Q: What is the target?

A: It is a Bacteroidota protein containing an Activator of Hsp90 ATPase homologue 1/2-like C-terminal domain. Structures and binding effects here are computed, not measured, and may be mistaken.

Q: Here is the target sequence: MTIPLNSPVEKVFGALTNDIPLWWTEMFEGISNKQGESFTIHFGESVFKQFRVQELEPNTKAVWYVEDSLLDIPSLENKKEWIGTTIIWEIIKKNNDTELQLTHMGLQPDVECYQICSDGWRQFTASLKSYVETGVGTPYLNSHEATTEITQ

And the starting minibinder: QKKLTLKEVIELIIKRFMRFFEYFLKQFKKFVEKLIKKLEDGGGDPEEAREELVDYMKNFIRLIYLRFKQLVKKYLKKLN

Backbone model:
Amino acid sequence: MTIPLNSPVEKVFGALTNDIPLWWTEMFEGISNKQGESFTIHFGESVFKQFRVQELEPNTKAVWYVEDSLLDIPSLENKKEWIGTTIIWEIIKKNNDTELQLTHMGLQPDVECYQICSDGWRQFTASLKSYVETGVGTPYLNSHEATTEITQ
Amino acid sequence: QKKLTLKEVIELIIKRFMRFFEYFLKQFKKFVEKLIKKLEDGGGDPEEAREELVDYMKNFIRLIYLRFKQLVKKYLKKLN
Repeated sequence: MTIPLNSPVEKVFGALTNDIPLWWTEMFEGISNKQGESFTIHFGESVFKQFRVQELEPNTKAVWYVEDSLLDIPSLENKKEWIGTTIIWEIIKKNNDTELQLTHMGLQPDVECYQICSDGWRQFTASLKSYVETGVGTPYLNSHEATTEITQ
Repeated sequence: QKKLTLKEVIELIIKRFMRFFEYFLKQFKKFVEKLIKKLEDGGGDPEEAREELVDYMKNFIRLIYLRFKQLVKKYLKKLN
């Protein structure tokens, strides 16, 4: 997947390493800006993904290894297909702008979650693009509302 | 319908920000507890722990500030 970004490479690298809660999901924990560290993201209570920061090259490359994952979605029989896959971000300078390349190694068309995961990547790379170009992303909201029960 | 009064815009910004802040405050508390446990178990250098705590605090403050700015920009566009 190749994404043209009207933003300098430094901003794009910063978004991938420091700003994940501002474009991907508000439900972020851990450390994403140091090689060897781990971070976790949640999409509500039923979906999470834990990454090791496997490689960081300033303004050029970020590699995330998927250490653990659960996609507890009723339509999926295999809920852990991200485990052991690798996400590769390659950041290419184009004058004052960026060409961002996303490769998800191990996410092939023959895995059960391929369509759902591909749709997720399209949604959140659009969020990333909006974030680095305008300062406003559309991350998954921590929108679990407290239930108020009225007994009768 | 997306036309909002100024009061409604401010209330949405505060609501969303407070949920974000509370989530990250919980994550910060968990980080501090793990750091204290590491030191109590004799496995940590106090100077490294101090640096880790300060770095985490700086990032926490930076993220809540940036998210607040983002929410203001997003929801001011909905002002009537």

Where do they meet?

A: The binder's two helices lie across a helical patch of the target around Pro21 and Leu22, a loop from Glu26 to Ile31, and a stretch from Thr134 to Ser143.

Q: What happens with Lys15 to Val, Arg19 to Lys and Tyr23 to Ser in the binder's first helix?

A: The predicted effect is negative. Lys19 loses arginine's hydrogen bond to the target's Asn142 backbone, and Ser23 is too small to replace the ring lying against target Met27 and Phe28. Val15 gives up only a marginal contact, so the other substitutions are likelier causes.

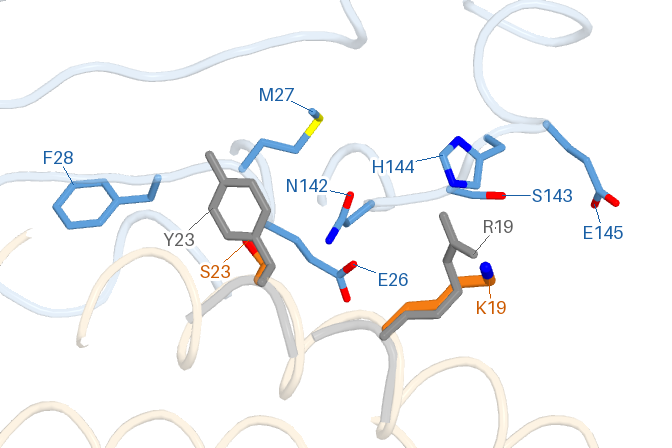
Arg19 to Lys and Tyr23 to Ser near target Met27, Phe28 and Asn142, with old side chains gray, new ones orange and target residues blue. These views use one predicted model apiece and draw its polar contacts as dashes; only those that persist from model to model count as bonds in the text.

Q: And Lys15 to Phe, Gln27 to Ala and Leu66 to Gln?

A: This variant is predicted to improve binding and becomes the current lead. Phe15 grazes target His144, while Ala27 and Gln66 keep their predecessors' contacts with target Glu29 and Leu22. The binder's Arg19 and Tyr23 engage target Asn142 more closely, which may help, but no single substitution can be credited.

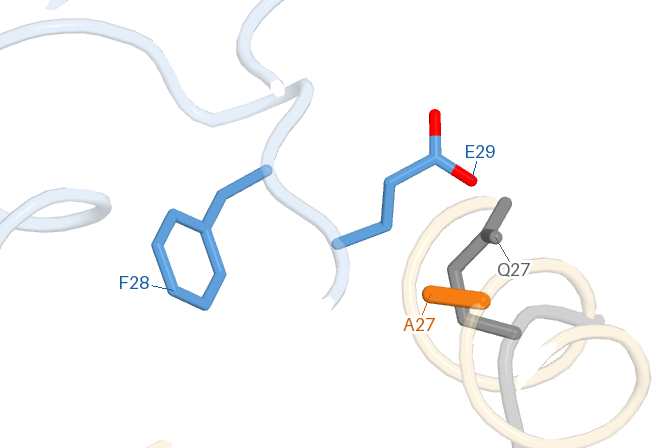
Gln27 to Ala beside target Phe28 and Glu29.

Q: What about Leu12 to Val, Lys38 to Gln and Lys78 to Arg?

A: Predicted affinity is essentially unchanged, so the lead stays. None of these positions holds a lasting target contact before or after. A new hydrogen bond from binder Tyr23 to target Glu29 brings no evident benefit.

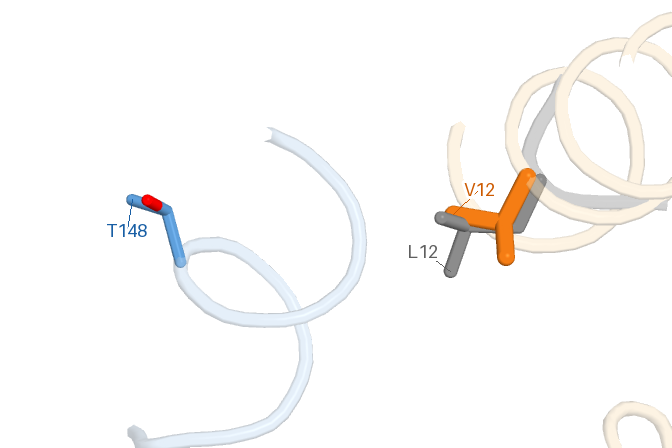
Leu12 to Val, with target Thr148.

Q: How do Arg16 to Ser, Arg67 to Leu and Tyr75 to Arg fare?

A: They bring a predicted loss. In the lead, Arg16 and Arg67 reach from opposite helices to form salt bridges with target Glu26. Ser16 leaves the interface, Leu67 retains only target Leu22, and position 75 stays out of contact. Binder Arg19 switches over to Glu26, apparently without making up for the missing charges.

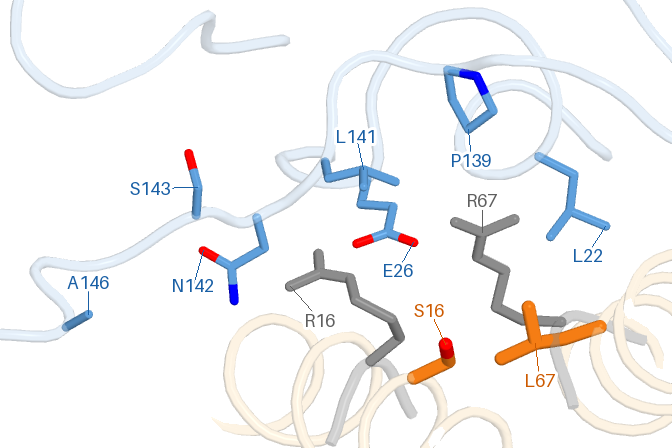
Arg67 to Leu and Arg16 to Ser around target Leu22, Glu26 and Leu141.

Q: What of Arg16 to Asp, Arg67 to Lys and Lys74 to Arg?

A: Predicted affinity is lower. Asp16 loses arginine's contacts and has the wrong charge for target Glu26. Lys67 preserves its salt bridge but no longer rests against target Glu26 and Pro139, while Arg74 just brushes target Gly137. Binder Arg19 again turns toward Glu26, giving up its hydrogen bond to target Asn142.

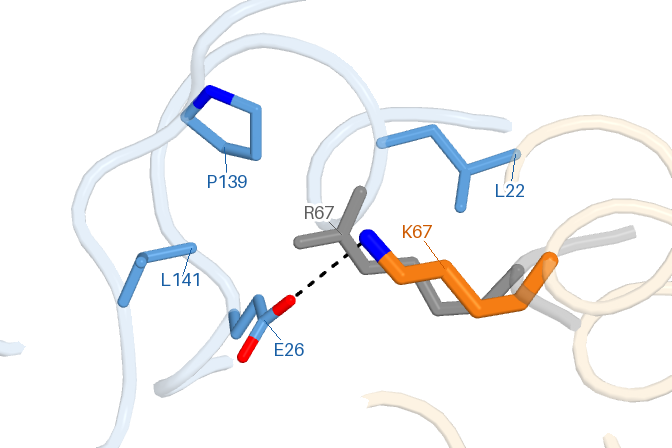
Arg67 to Lys among target Leu22, Glu26, Pro139 and Leu141.

Q: What do Arg19 to His, Phe20 to Tyr and Phe24 to Tyr do?

A: The predicted loss is large. His19 holds target Asn142 only through its own backbone. Tyr20 still lies against target Pro21 and Glu26, and Tyr24 moves from target Pro21 to Phe28. The added hydroxyls may be costly to bury, but these modest contact changes do not explain so large a drop.

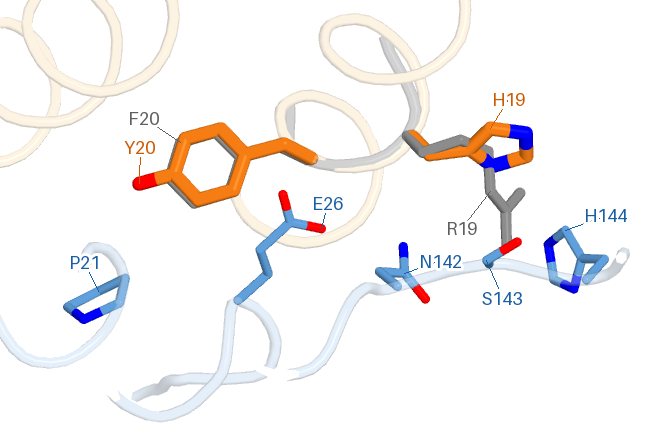
Arg19 to His and Phe20 to Tyr near target Pro21, Glu26 and Asn142.

Q: And Leu12 to Tyr, Leu63 to Pro and Gln70 to Leu?

A: These are predicted to be severely damaging, and the binder can no longer be placed reliably. In the lead, Leu63 covers target Pro21 and Leu22, and Gln70 hydrogen-bonds to the Leu22 backbone. Proline probably disrupts the second helix, and leucine's side chain cannot make that bond. Position 12 has no stable contact to lose.

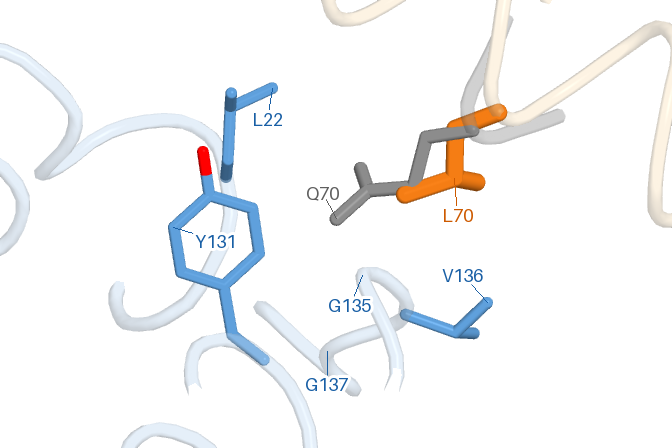
Gln70 to Leu, with target Leu22, Tyr131 and Val136.

Q: What about Arg19 to Asp, Leu63 to Glu and Gln70 to Arg?

A: The predicted effect is strongly negative, with no trustworthy bound arrangement. Glu63 would put a charge on the target's nonpolar Pro21 and Leu22, Arg70 may crowd the space by target Val136, and Asp19 reverses a charge beside target Asn142. Any of these could contribute.

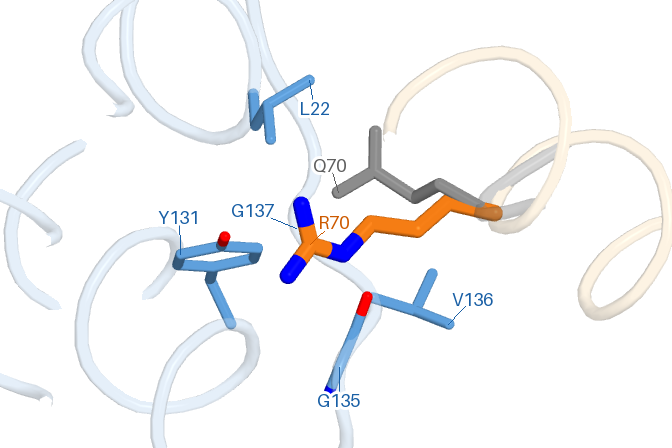
Gln70 to Arg near target Leu22 and Val136, with the variant overlaid on the earlier design's pose.

Q: How about Phe21 to Tyr, Phe24 to Gln and Lys78 to Arg?

A: There is a predicted gain, and this variant becomes the current lead. Where Phe24 leans on target Pro21, Gln24 hydrogen-bonds to the backbone of target Glu26 and Phe28. An amide suits a loop with exposed backbone groups. Positions 21 and 78 make no steady contact, so Gln24 is the likeliest source, though it is not tested alone.

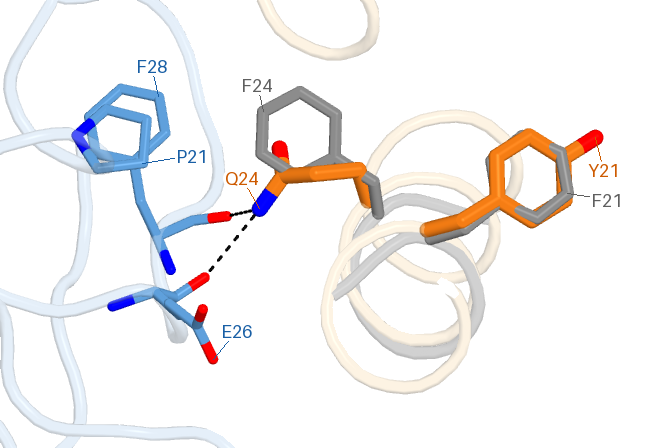
Phe24 to Gln and Phe21 to Tyr, with target Pro21, Glu26 and Phe28.

Q: What follows from Arg16 to Ala, Phe20 to Lys and Lys74 to Phe?

A: Predicted affinity is far lower, and the binder's placement becomes uncertain. Alanine cannot replace Arg16's links to target Glu26, Leu141 and Ser143, and Lys20 puts a charge where a ring covers target Pro21. Those changes probably matter more than replacing Lys74, which only skims target Val136.

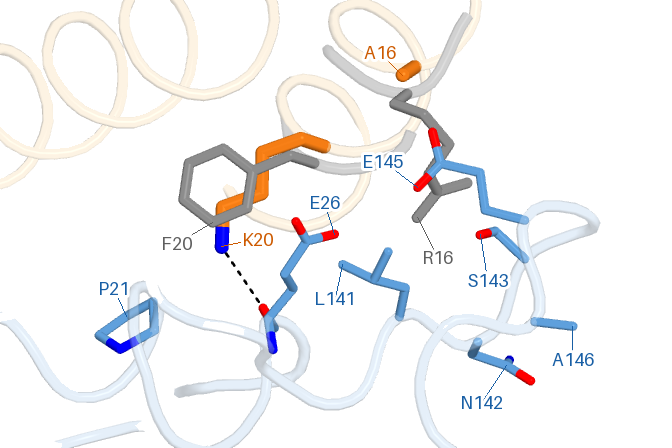
Arg16 to Ala and Phe20 to Lys, with target Pro21, Glu26 and Leu141.

Q: And Leu12 to Val, Gln66 to Lys and Lys74 to Ala?

A: They are predicted to be tolerated, and the lead stays. Lys66 keeps the contact with target Leu22 and adds a salt bridge to target Asp19, while positions 12 and 74 remain peripheral. Water may weaken the new ion pair, which could explain the lack of gain.

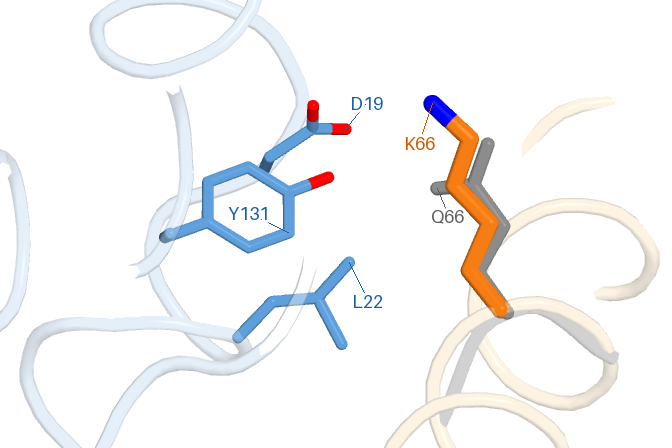
Gln66 to Lys near target Asp19, Leu22 and Tyr131.

Q: What happens with Arg19 to Asn, Asn59 to Gly and Arg62 to Tyr?

A: The predicted effect is neutral. Asn19 keeps the main-chain hydrogen bond to target Asn142, and Gly59 drops a faint contact with target Asn18. Tyr62 trades Arg62's salt bridge to target Asp19 and hydrogen bond to Asn18 for contact with both and a hydrogen bond to Asp19, apparently a fair exchange.

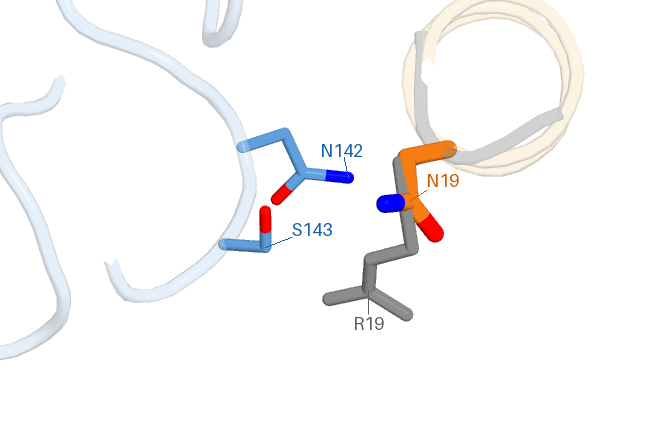
Arg19 to Asn beside target Asn142 and Ser143.

Q: What about Phe15 to Met, Arg19 to Asn and Lys38 to Gln?

A: Predicted affinity stays about level. Met15 loses the ring's contact with target Ala146, Asn19 hydrogen-bonds to target Asn142 and His144, and position 38 remains clear of the target. A short polar side chain seems able to stand in for arginine here.

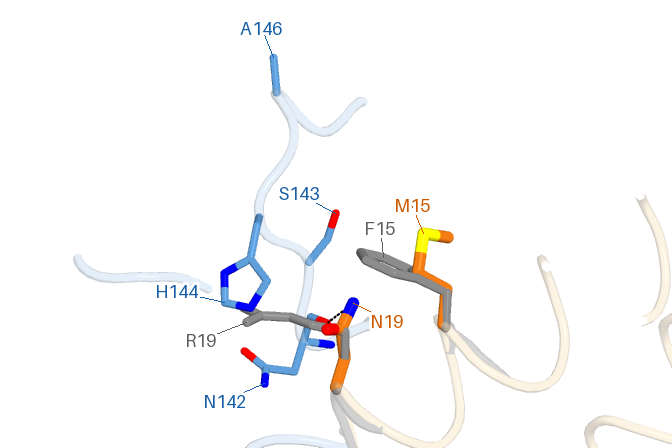
Arg19 to Asn and Phe15 to Met near target Asn142, His144 and Ala146.

Q: How do Glu8 to Arg, Phe15 to Tyr and Phe20 to Leu fare?

A: They are predicted to impair binding. Leu20 touches target Glu26 but loses Pro21, and binder Gln66 and Arg67 also shed contacts. Arg8 only grazes the target, and Tyr15 swaps target Ala146 for a light touch on His144. Since the Ala146 contact seems dispensable, losing the Phe20 ring is the likelier cause.

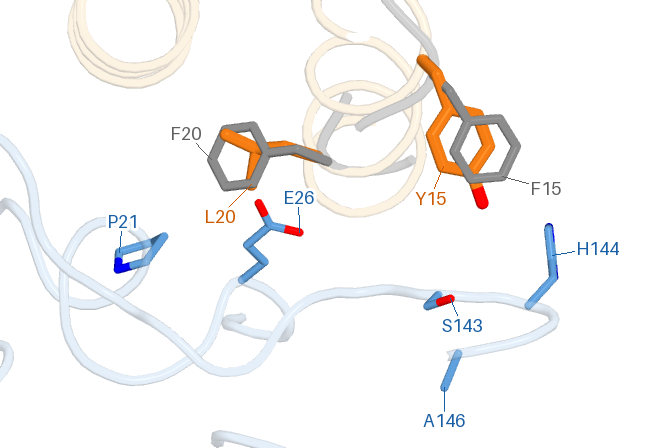
Phe15 to Tyr and Phe20 to Leu, with target Pro21, Glu26, His144 and Ala146.

Q: And Phe15 to Met, Gly44 to Ile and Gln66 to Lys?

A: There is no clear predicted gain or loss. Met15 again leaves target Ala146, and Lys66 again pairs with target Asp19. Position 44, in the loop joining the binder's helices, makes no lasting target contact with either residue.

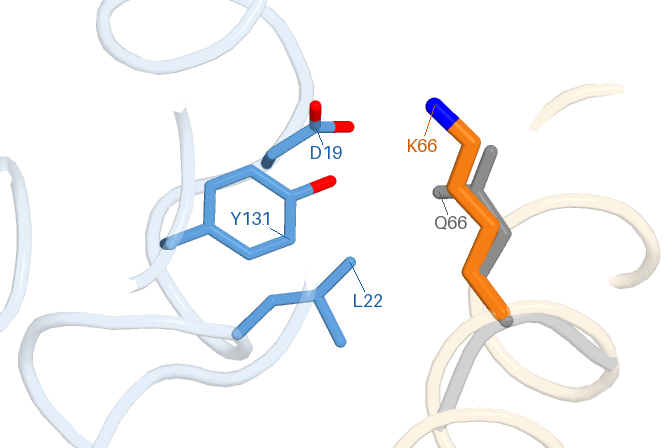
Gln66 to Lys, with target Asp19, Leu22 and Tyr131.

Q: What do Arg16 to Lys, Tyr23 to Trp and Gln70 to Lys do?

A: The result is a predicted loss. Lys16 keeps the charge but misses target Glu26, and Lys70 shifts to target Gly135, abandoning the Leu22 hydrogen bond. Trp23 adds contact with target His42 and a hydrogen bond to the target's Phe28 backbone, but binder Gln24 loses its own bond there. The losses appear to outweigh what the bigger ring adds.

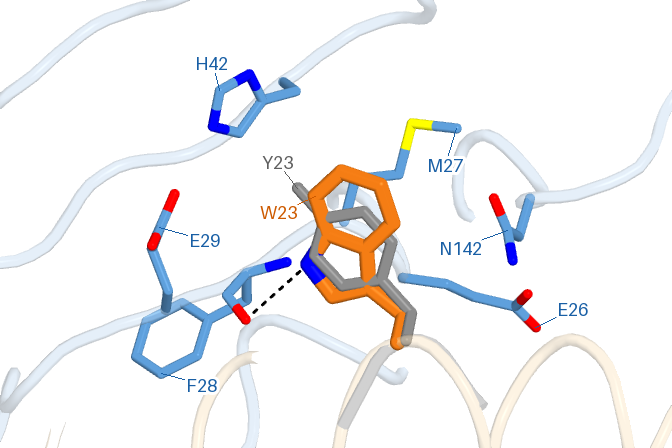
Tyr23 to Trp among target Met27, Phe28, His42 and Asn142.

Q: What of Phe31 to Val, Leu63 to Gln and Arg67 to Lys?

A: The combination is predicted to be damaging. Val31 no longer reaches target Ile31, and Gln63 leaves target Pro21 and Leu22 to hydrogen-bond with the Asn18 backbone. Lys67 retains the salt bridge to target Glu26 but loses Pro139. Reduced nonpolar coverage is a plausible cause, and binder Gln24 and Gln70 also lose hydrogen bonds.

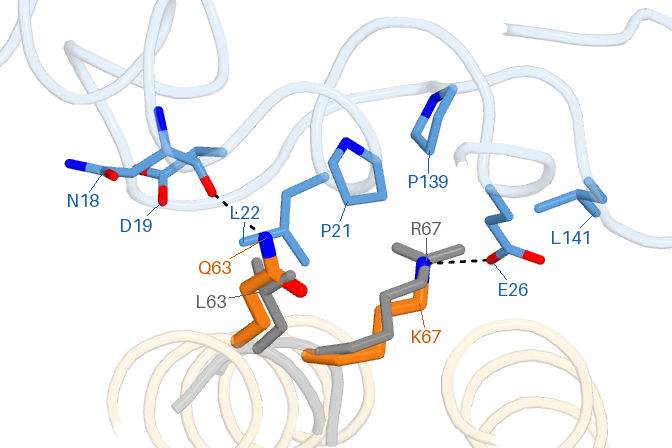
Arg67 to Lys and Leu63 to Gln around target Asn18, Pro21, Leu22 and Glu26.

Q: How about Leu12 to Val, Phe15 to Met and Arg19 to Asn?

A: Binding is predicted to hold steady. Val12 and Met15 let go of target Ile150 and Ala146, while Asn19 keeps its main-chain bond to target Asn142. This edge of the interface seems to contribute little.

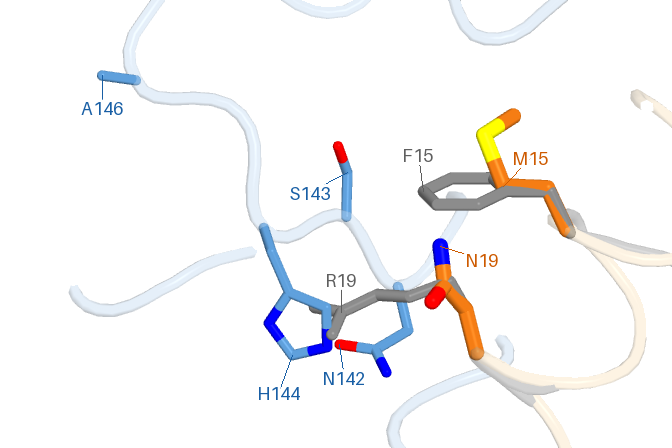
Arg19 to Asn and Phe15 to Met beside target Asn142, Ser143 and Ala146.

Q: And Leu12 to Val, Arg19 to Asn and Arg62 to Tyr?

A: These are predicted to be tolerated, with no advantage. Val12 is out of contact, Asn19 holds target Asn142, and Tyr62 hydrogen-bonds to target Asp19 in place of the salt bridge. Binder Leu63 trades target Leu22 for Phe28, and binder Phe31 leaves target Ile31, suggesting some room for rearrangement.

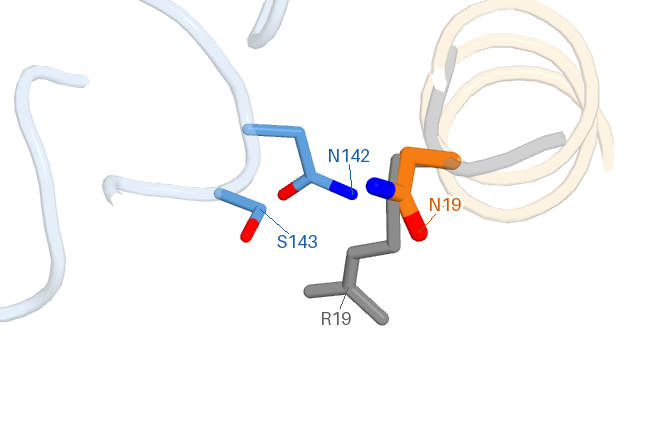
Arg19 to Asn, with target Asn142 and Ser143.

Q: Which design comes out best overall?

A: The current lead, which carries Lys15 to Phe, Gln27 to Ala and Leu66 to Gln, followed by Phe21 to Tyr, Phe24 to Gln and Lys78 to Arg. Its predicted affinity is higher than the starting design's, and its interface is modelled with confidence.

Its sequence is: QKKLTLKEVIELIIFRFMRFYEYQLKAFKKFVEKLIKKLEDGGGDPEEAREELVDYMKNFIRLIYQRFKQLVKKYLKRLN

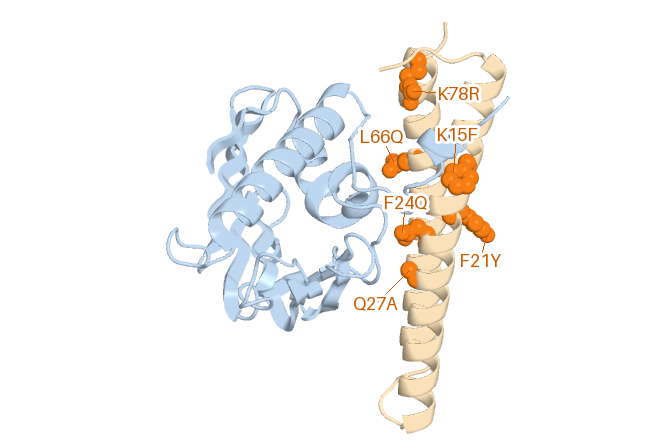
The final complex, with the target pale blue, the binder pale orange and side chains that differ from the start as orange spheres.

Q: What does this target want from a binder?

A: The predictions favor arginines at binder positions 16 and 67 around target Glu26, with Phe20 and Leu63 covering the nonpolar patch at target Pro21 and Leu22. They favor Tyr23 against target Met27 and Phe28, and glutamines at 24 and 70 that hydrogen-bond to the target's backbone. Because substitutions come in groups, each preference is an inference.

There is more freedom elsewhere in the binder: position 19 accepts Arg or Asn, 62 Arg or Tyr, 66 Gln or Lys, and 15 Phe or Met. The predictions argue against replacing the arginines at 16 and 67, even with lysine, putting charge or polarity at 20 or 63, introducing proline into the second helix, or giving up the amide at 70.